# Tuning a Two-Helix Minibinder Against a Plant Glutathione Transferase

The target, a glutathione transferase from flowering plants (Mesangiospermae), possibly shown as a single domain: MANSGEEKLKLYSYWRSSCAHRVRIALALKGLDYEYIPVNLLKGDQFDSDFKKINPMGTVPALVDGDVVINDSFAIIMYLDEKYPEPPLLPRDLHKRAVNYQAMSIVLSGIQPHQNLAVIRYIEEKINVEEKTAWVNNAITKGFTALEKLLVNCAGKHATGDEIYLADLFLAPQIHGAINRFQINMVLFLL
The starting binder, a 65-residue minibinder: MKKKIGFPSLVLGLPLIFIRFFEDTLKKMKDAGESEETIEEYEEELEDFKEFFRELRAVYRRERR

Backbone model:
Amino acid sequence: MANSGEEKLKLYSYWRSSCAHRVRIALALKGLDYEYIPVNLLKGDQFDSDFKKINPMGTVPALVDGDVVINDSFAIIMYLDEKYPEPPLLPRDLHKRAVNYQAMSIVLSGIQPHQNLAVIRYIEEKINVEEKTAWVNNAITKGFTALEKLLVNCAGKHATGDEIYLADLFLAPQIHGAINRFQINMVLFLL
Amino acid sequence: MKKKIGFPSLVLGLPLIFIRFFEDTLKKMKDAGESEETIEEYEEELEDFKEFFRELRAVYRRERR
Repeated sequence: MANSGEEKLKLYSYWRSSCAHRVRIALALKGLDYEYIPVNLLKGDQFDSDFKKINPMGTVPALVDGDVVINDSFAIIMYLDEKYPEPPLLPRDLHKRAVNYQAMSIVLSGIQPHQNLAVIRYIEEKINVEEKTAWVNNAITKGFTALEKLLVNCAGKHATGDEIYLADLFLAPQIHGAINRFQINMVLFLL
Repeated sequence: MKKKIGFPSLVLGLPLIFIRFFEDTLKKMKDAGESEETIEEYEEELEDFKEFFRELRAVYRRERR
């Protein structure tokens, strides 16, 4: 027998990364153990030659499952949900399923590009810190306003009812980042 | 016009998701040998977030009385 031994999942992660946080939530919900491999983005660990061999883009999160390497948090989550379908990360109900994808899309395409480090540094350096702050606050505020309108009729204990789904995986880390990294007053979105 | 309805998940489910999996991450970080300084930074951020949820929960309860 080839000595292929089952290898533990590996996750290259940085604790401040909301994208990596989403994957950690998914792994925990699926009951999957994994080796946590820290990549300190503030110290530049993403540029180490050994890490670049795993992920040439130098980004976190990166999931390693034997010979398979997956780099995008959404791609990783969908891979995990398909390979380990219980508990499911999407509901069967067509409308709730679509709302979960909409919530994810607001975060991924509506908020995160505008708070990307390269983007906000460019604004700060070329204009000033006040304009950078206004840019980020506007994007986050618009995104959470849209999320509130999307979720108002389906939210319960969790974003789309009583079960944890994709929307929750994207919402929780985004709220954490809004509070702790950008000092957004999240109370404005409770009313 | 005043409204009492907001994101109920901010007071019901989200704190549980965040705190539970934040603590799971803390264990993973310790097992991976992260420095004491990094662990302390993470623990401080967790405590700040717990305080935010305590304040939020207090507001929510007052509005429901």

Both structures and outcomes here are computed: every effect on binding is an estimate from modeled complexes, and none has been tested in the laboratory.

## The binding site

Glutathione transferases are enzymes that attach glutathione to other molecules. The binder is predicted to lay two helices across a mostly greasy surface with charged and polar residues around it.

Helix 1 does most of the work. Near its beginning, Phe7 and Pro8 meet the target's Leu147, Glu148, Leu151, Ala155 and Gly156. In its middle, Leu14, Ile17, Phe18 and Phe21 cover target residues such as Ile25, Ala28, Ala172 and His176. Toward its end, Lys28 pairs with the target's Asp33, and Met29 rests on Trp15 and Tyr36. Helix 2 adds Thr38, Glu41, Tyr42 and Glu45 against Trp15, then Phe49 and Phe52 near Ile179.

Each step below applies one or more mutations to the parent sequence, the best design so far. A mutation is kept only if the whole step is predicted to improve binding.

## Helix 1 beside Lys157 and His158

Step 1 introduces G6K/S9Y/L16E/F49E. Due to G6K/S9Y/L16E/F49E, the interaction is predicted to be reinforced. Ser9 touches the target's His158 and bonds to Gly156 through its backbone. Tyr9 instead reaches His158, Ala159 and Leu171 and hydrogen-bonds to Asp168. Leu16 has little to do beside Lys157, whereas Glu16 forms a salt bridge with it. On helix 2, Glu49 gives up Phe49's contact with Ile179 but hydrogen-bonds to Asn180. Lys6 has only a marginal contact with Leu190. The new polar and charged pairings probably help, though the step cannot divide the credit. All four mutations join the parent sequence.

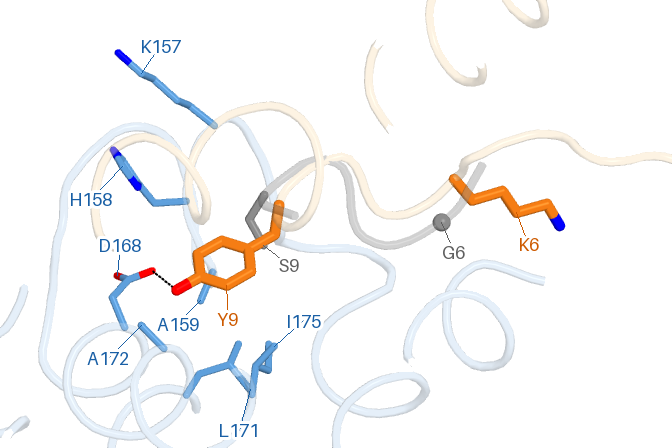
Close-up of S9Y and G6K, with the old side chains gray, the new ones orange, and target residues including Lys157, His158 and Asp168 blue. Only one of the repeated predictions is pictured each time, with dashes for its possible hydrogen bonds; the discussion ignores those that don't recur across predictions.

Step 2 tries L10V/G13A/E16F/F18Y. The computed verdict on this variant is destabilizing for binding. Phe16 cannot keep Glu16's salt bridge with the target's Lys157, and Ala13 loses a backbone hydrogen bond to that same residue. Tyr18 stays on His176 and gains a hydrogen bond to it, while Val10 trades Leu190 for Met186 and Leu191. On helix 2, Glu45 also loses its links to His176, Asn180 and Arg181. Lost charge pairing is a likely contributor, but four mutations moved together. The parent sequence stays as it was.

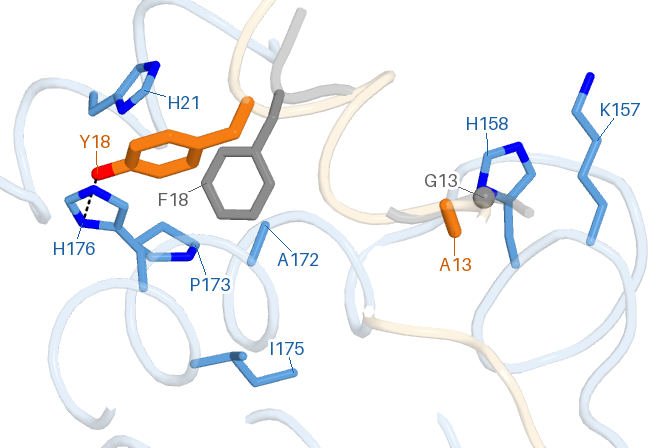
Close-up of F18Y and G13A near the target's Lys157, His158, Ala172 and His176.

## Helix 1 across Asp33, Tyr34 and Tyr36

Step 3 combines F7M/F21L/K28Y/D31N. Set against the parent sequence, F7M/F21L/K28Y/D31N is predicted to be far worse. Lys28 holds the target's Asp33 in a salt bridge and hydrogen-bonds to the backbone of Tyr34. Tyr28 keeps only a hydrogen bond to Asp33, since its side chain carries no positive charge to offer. Leu21 loses Phe21's contacts with Ala28 and Leu29. Met7 finds new neighbors, including Phe144 and Leu147, but the whole binder shifts and Tyr9 lets go of His158, Ala159 and Leu171. Position 31 touches nothing steadily before or after. None of these mutations is kept.

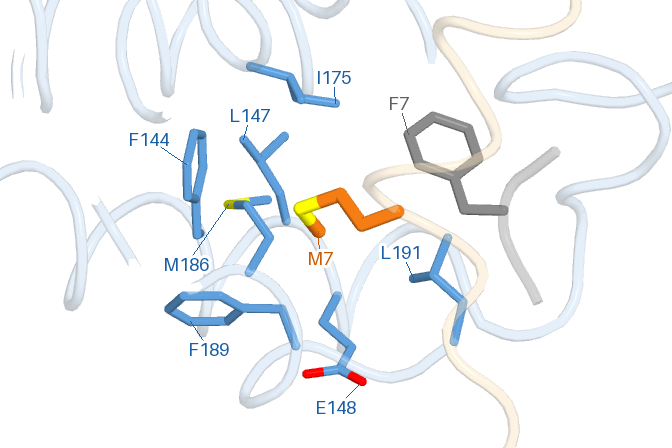
Close-up of F7M, with the old binder laid onto the new pose, near the target's Phe144, Leu147, Glu148 and Phe189.

Step 4 pairs V11I/K28F. The V11I/K28F variant of this binder is predicted to be a much weaker binder than the parent sequence. Ile11 gains contacts with the target's Ala172, Ile175 and His176. Phe28 still rests on Tyr36, but has no charge for Asp33 and no hydrogen bond for Tyr34. The pose shifts again, and Gly13 loses its backbone bond to Lys157. The missing charge at position 28 is the plausible weak point, although V11I is not tested alone. Val11 and Lys28 remain.

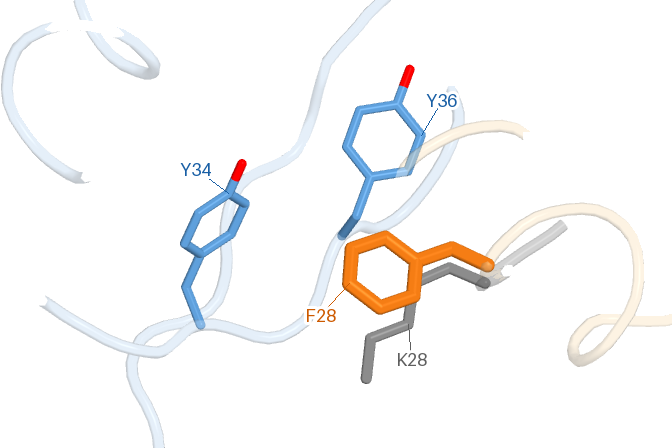
Close-up of K28F, with the old binder laid onto the new pose, beside the target's Tyr34 and Tyr36.

Step 5 brings in F18W/M29F/E34D. Once F18W/M29F/E34D is introduced, the interaction between this binder and the target is predicted to weaken sharply. In the parent sequence, Phe18 covers the target's Ala172 and His176, Met29 lies on Trp15 and Tyr36, and Glu34 touches Pro38. For the variant, the model never settles on a complex it can trust, so there are no new contacts to compare and no way to say which mutation is responsible. All three are dropped.

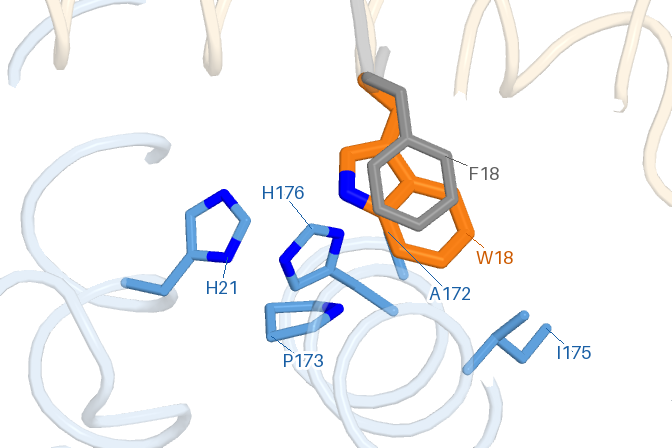
Close-up of F18W, with the variant laid onto the earlier design's pose, near the target's His21, Ala172 and His176.

## From Val152 to Trp15

Step 6 changes K3Q/K6L/M29L. Due to K3Q/K6L/M29L, the interaction is predicted to be severely undermined. The contacts alone would not suggest this. Leu6 gains the target's Phe144, Glu148 and Leu171, plus a hydrogen bond from its own backbone to Glu148, and Leu29 keeps Met29's place on Trp15 and Tyr36. Gln3 adds only slight contact. The visible losses are elsewhere: Phe7 leaves Ala155, Tyr9 leaves Ala159, and Glu45 loses its hydrogen bond to His176. These hardly explain so large a drop. The parent sequence is unchanged.

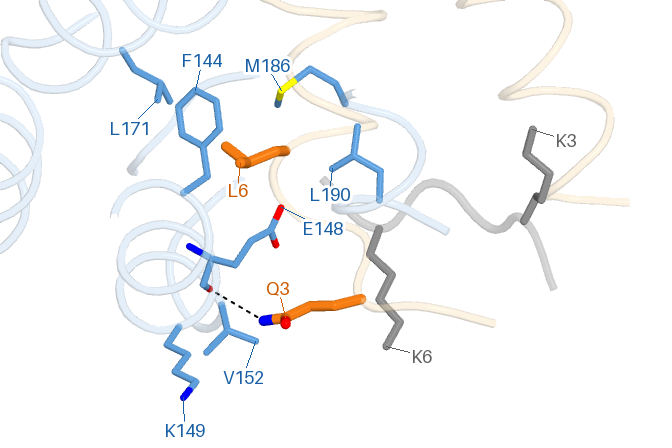
Close-up of K6L and K3Q, with the old binder laid onto the new pose, near the target's Phe144, Glu148, Val152 and Leu190.

Step 7 makes F21Y/M29Y/E45Y. The predicted verdict for this variant is strongly destabilizing for binding. In the parent sequence, Phe21 sits against the target's Ile25, Ala28 and Leu29, an entirely nonpolar group, while Glu45 forms a salt bridge with Arg181 and a hydrogen bond to His176. Tyr21 would bring a polar hydroxyl to the greasy patch, and Tyr45 would remove a charge, so either could hurt. The modeled complex is too uncertain to show which does. The three mutations are discarded.

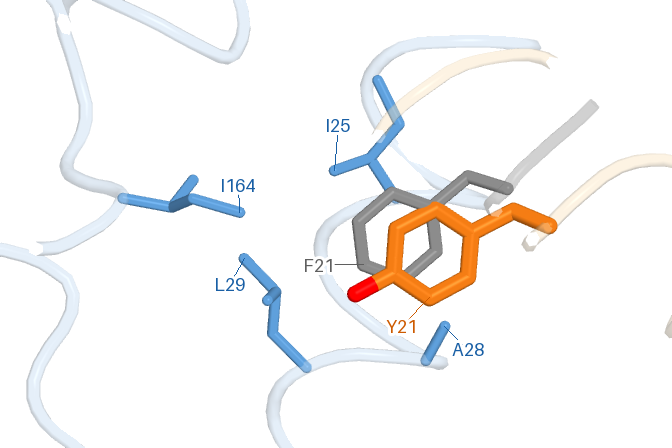
Close-up of F21Y beside the target's Ile25, Ala28, Leu29 and Ile164.

Step 8 tests K28F/E41A. Compared with the parent sequence, K28F/E41A is predicted to be far worse. Both mutations remove a charge that has a partner: Lys28 pairs with the target's Asp33, and Glu41 pairs with Arg16 while also touching Trp15. Losing both salt bridges is a reasonable explanation, but again no dependable complex emerges to confirm it. Lys28 and Glu41 stay.

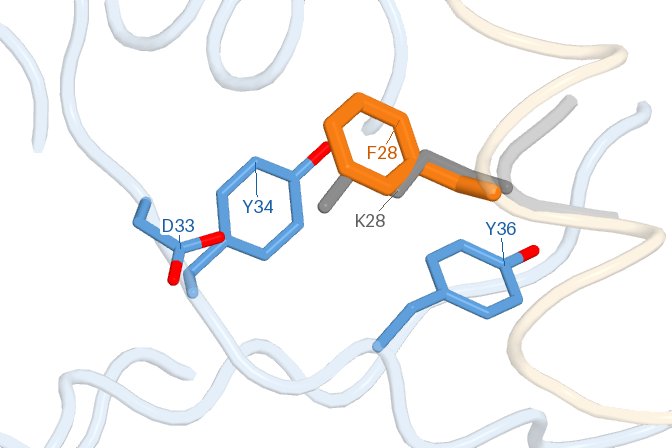
Close-up of K28F beside the target's Asp33, Tyr34 and Tyr36.

Step 9 applies K6R/E34P. The K6R/E34P variant is predicted to be a much weaker binder than the parent sequence. Arg6 keeps the positive charge but has only a glancing contact with the target's Val152. Pro34, in the loop between the helices, loses Glu34's contact with Pro38. Nearby, Ala32 also leaves Pro38, and Glu45 loses Asn180 and its salt bridge with Arg181. That last loss may matter, but the two mutations cannot be separated. Neither is kept.

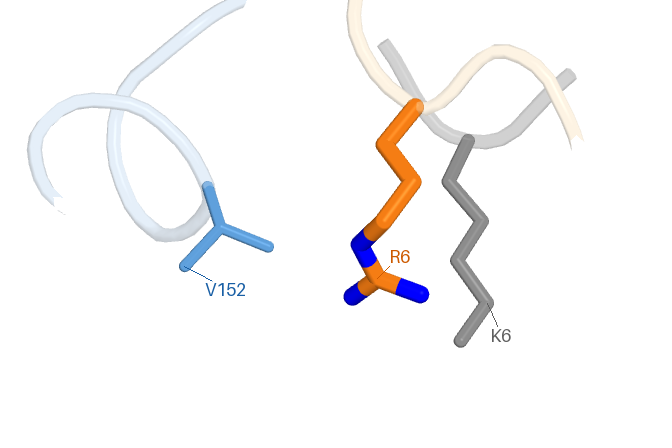
Close-up of K6R near the target's Val152.

## Helix 2 and the residues facing it

Step 10 introduces P15M/T38V/D48N. Once P15M/T38V/D48N is in place, the interaction is predicted to strengthen. Pro15 has no steady partner, whereas Met15 reaches the target's Ile179, a sensible match of two nonpolar side chains. Val38 keeps Thr38's position on Trp15, and Asn48, like Asp48, makes no steady contact here. The pose shifts: Phe7 and Tyr9 give up some neighbors, while Leu10 gains His158 and Ala159. The benefit belongs to the set, and all three mutations enter the parent sequence.

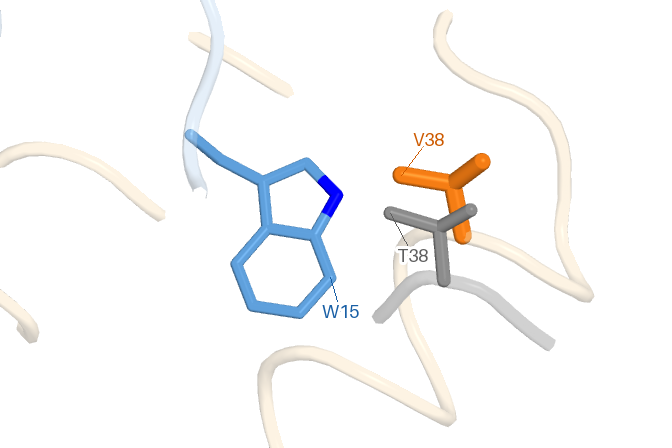
Close-up of T38V against the target's Trp15.

Step 11 tries E49M/L56V/Y60W. Due to E49M/L56V/Y60W, the interaction is predicted to be essentially undisturbed. Met49 gives up Glu49's hydrogen bonds to the target's His176 and Asn180 but gains Ile179. Val56 picks up Val187 and Leu191, and Trp60 loses what little contact Tyr60 has. Polar contacts are perhaps being exchanged for nonpolar ones of similar worth. With no clear gain, the parent sequence stands.

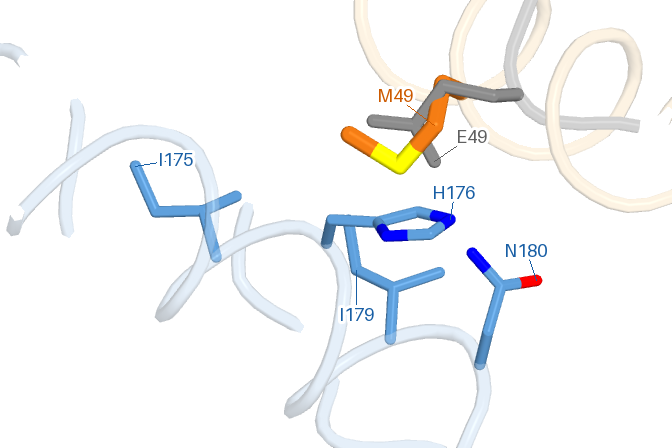
Close-up of E49M near the target's Ile175, His176, Ile179 and Asn180.

## Helix 1 from end to end

Step 12 makes F7L/F18I/R20Y. The computed verdict is neutral for binding. Leu7 keeps the target's Glu148 and adds Leu151. Ile18 touches the same His21, Ala172, Pro173 and His176 as Phe18, and another nonpolar side chain may simply serve equally well there. Position 20 has no steady partner with either residue. The mutations are not carried forward.

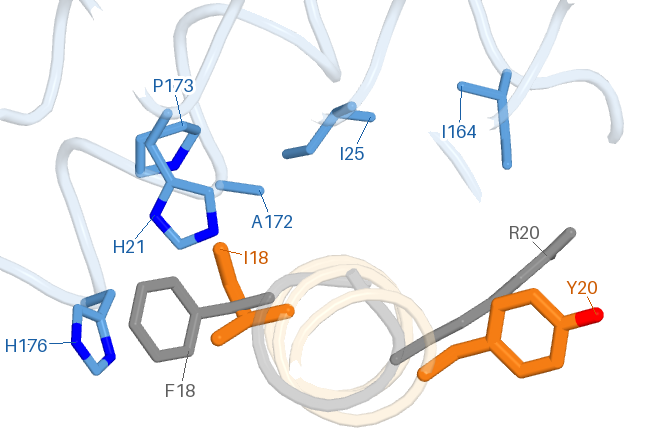
Close-up of F18I and R20Y near the target's His21, Ile164, Ala172 and His176.

Step 13 pairs L14E/T25D. Measured against the parent sequence, L14E/T25D is predicted to be better. Asp25 turns Thr25's hydrogen bond with the target's Arg24 into a salt bridge, a natural pairing of opposite charges. Glu14 is a mixed case: it keeps Leu14's neighbors and gains a hydrogen bond to His158, but its negative charge lies close to Asp168. The salt bridge probably helps, though the two mutations are never separated. Both are kept.

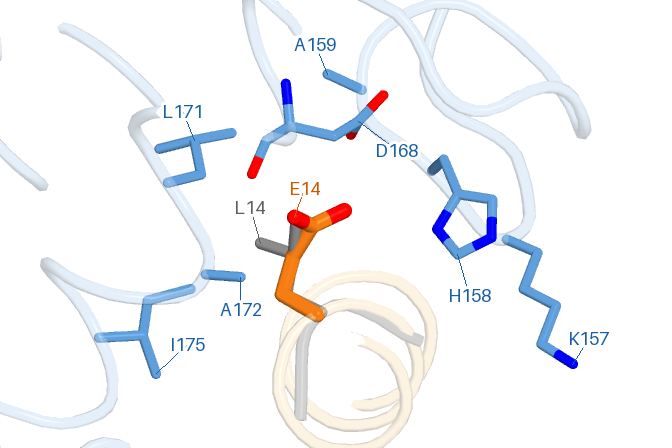
Close-up of L14E near the target's His158, Asp168, Ala172 and Ile175.

Step 14 combines F7M/P8I/A32G. The F7M/P8I/A32G variant is predicted to be a stronger binder than the parent sequence. Phe7 lies on the target's Phe189 and Leu191, while Met7 moves to Glu148 and Val152. Ile8 settles on Leu190, which Pro8 scarcely meets, and this added nonpolar contact may contribute. Lys6 now hydrogen-bonds through its side chain to the backbone of Val152. There are costs: Gly32 has less contact with Tyr36 and Pro38 than Ala32, and Lys28 loses its bond to Tyr34's backbone. All three mutations are retained.

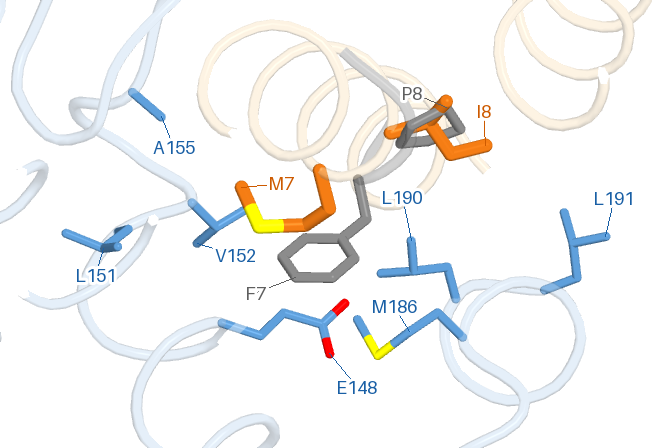
Close-up of F7M and P8I near the target's Glu148, Val152, Leu190 and Leu191.

Step 15 tests V11I/E44R/F52E. Once V11I/E44R/F52E is introduced, the interaction is predicted to persist almost unaltered. Ile11 keeps the target's Ile175 and Leu190 and adds Met186. Position 44 makes no steady contact either way. Glu52 holds Ile179 but abandons Met186 and Val187, both of which Leu56 now covers, perhaps offsetting the loss. The parent sequence is left alone.

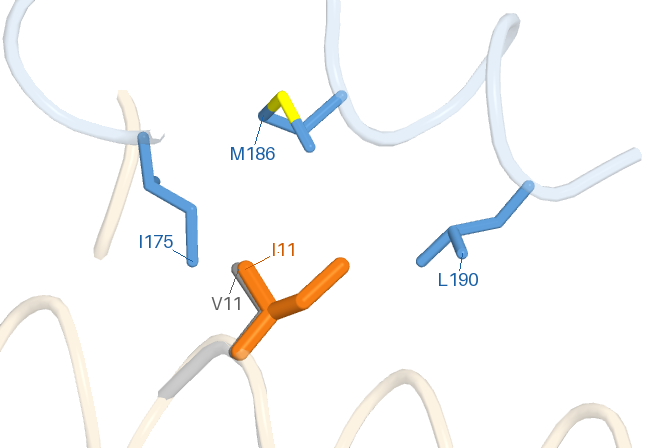
Close-up of V11I near the target's Ile175, Met186 and Leu190.

The best design is therefore the one reached at step 14, predicted to bind far better than the starting sequence: MKKKIKMIYLVLGEMEIFIRFFEDDLKKMKDGGESEEVIEEYEEELENEKEFFRELRAVYRRERR

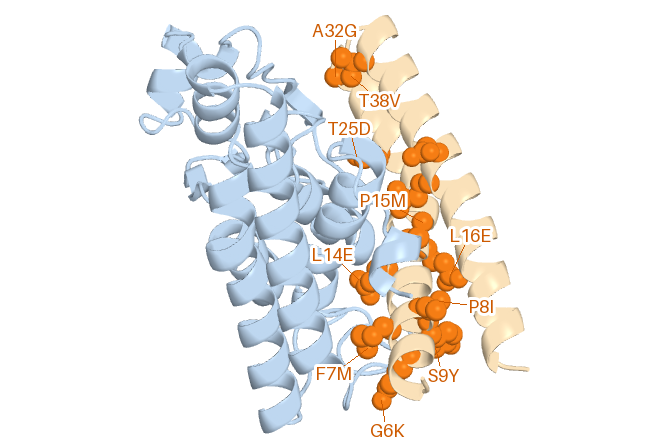
The whole final complex, with the target pale blue, the binder pale orange, and side chains that differ from the start shown as orange spheres.

## What this target wants from a binder

The predictions favor a greasy first helix with charges placed opposite specific partners. Position 28 is the most consistent case. Lysine faces the target's Asp33, and every step that replaces it with tyrosine or phenylalanine is predicted to be far worse, though always alongside other mutations. Glutamate at 16 suits Lys157, aspartate at 25 suits Arg24, and glutamates at 41 and 45 suit the arginines at 16 and 181.

For the nonpolar surface, the predictions favor phenylalanine at 21, against Ala28 and Leu29, and methionine at 29, against Trp15 and Tyr36. Steps that alter either one fare badly, but never in isolation. Position 18 seems to accept phenylalanine or isoleucine, while the steps carrying tyrosine or tryptophan there do worse. Methionine at 15 and isoleucine at 8 offer useful nonpolar contact with Ile179 and Leu190.

Context matters. F7M appears in a far worse step and later in a better one, and V11I in a far worse step and later in a neutral one, so neither deserves a fixed label. Helix 2 looks more forgiving at 49, 52 and 56, where the steps tried leave the prediction about level.

What to avoid, on this evidence, is removing a paired charge, putting a polar group against the patch around Ala28 and Leu29, or disturbing Glu34 in the loop, where both steps with a replacement fail in the predictions. Counting new contacts is not enough either: K3Q/K6L/M29L gains several and is still predicted to be far worse.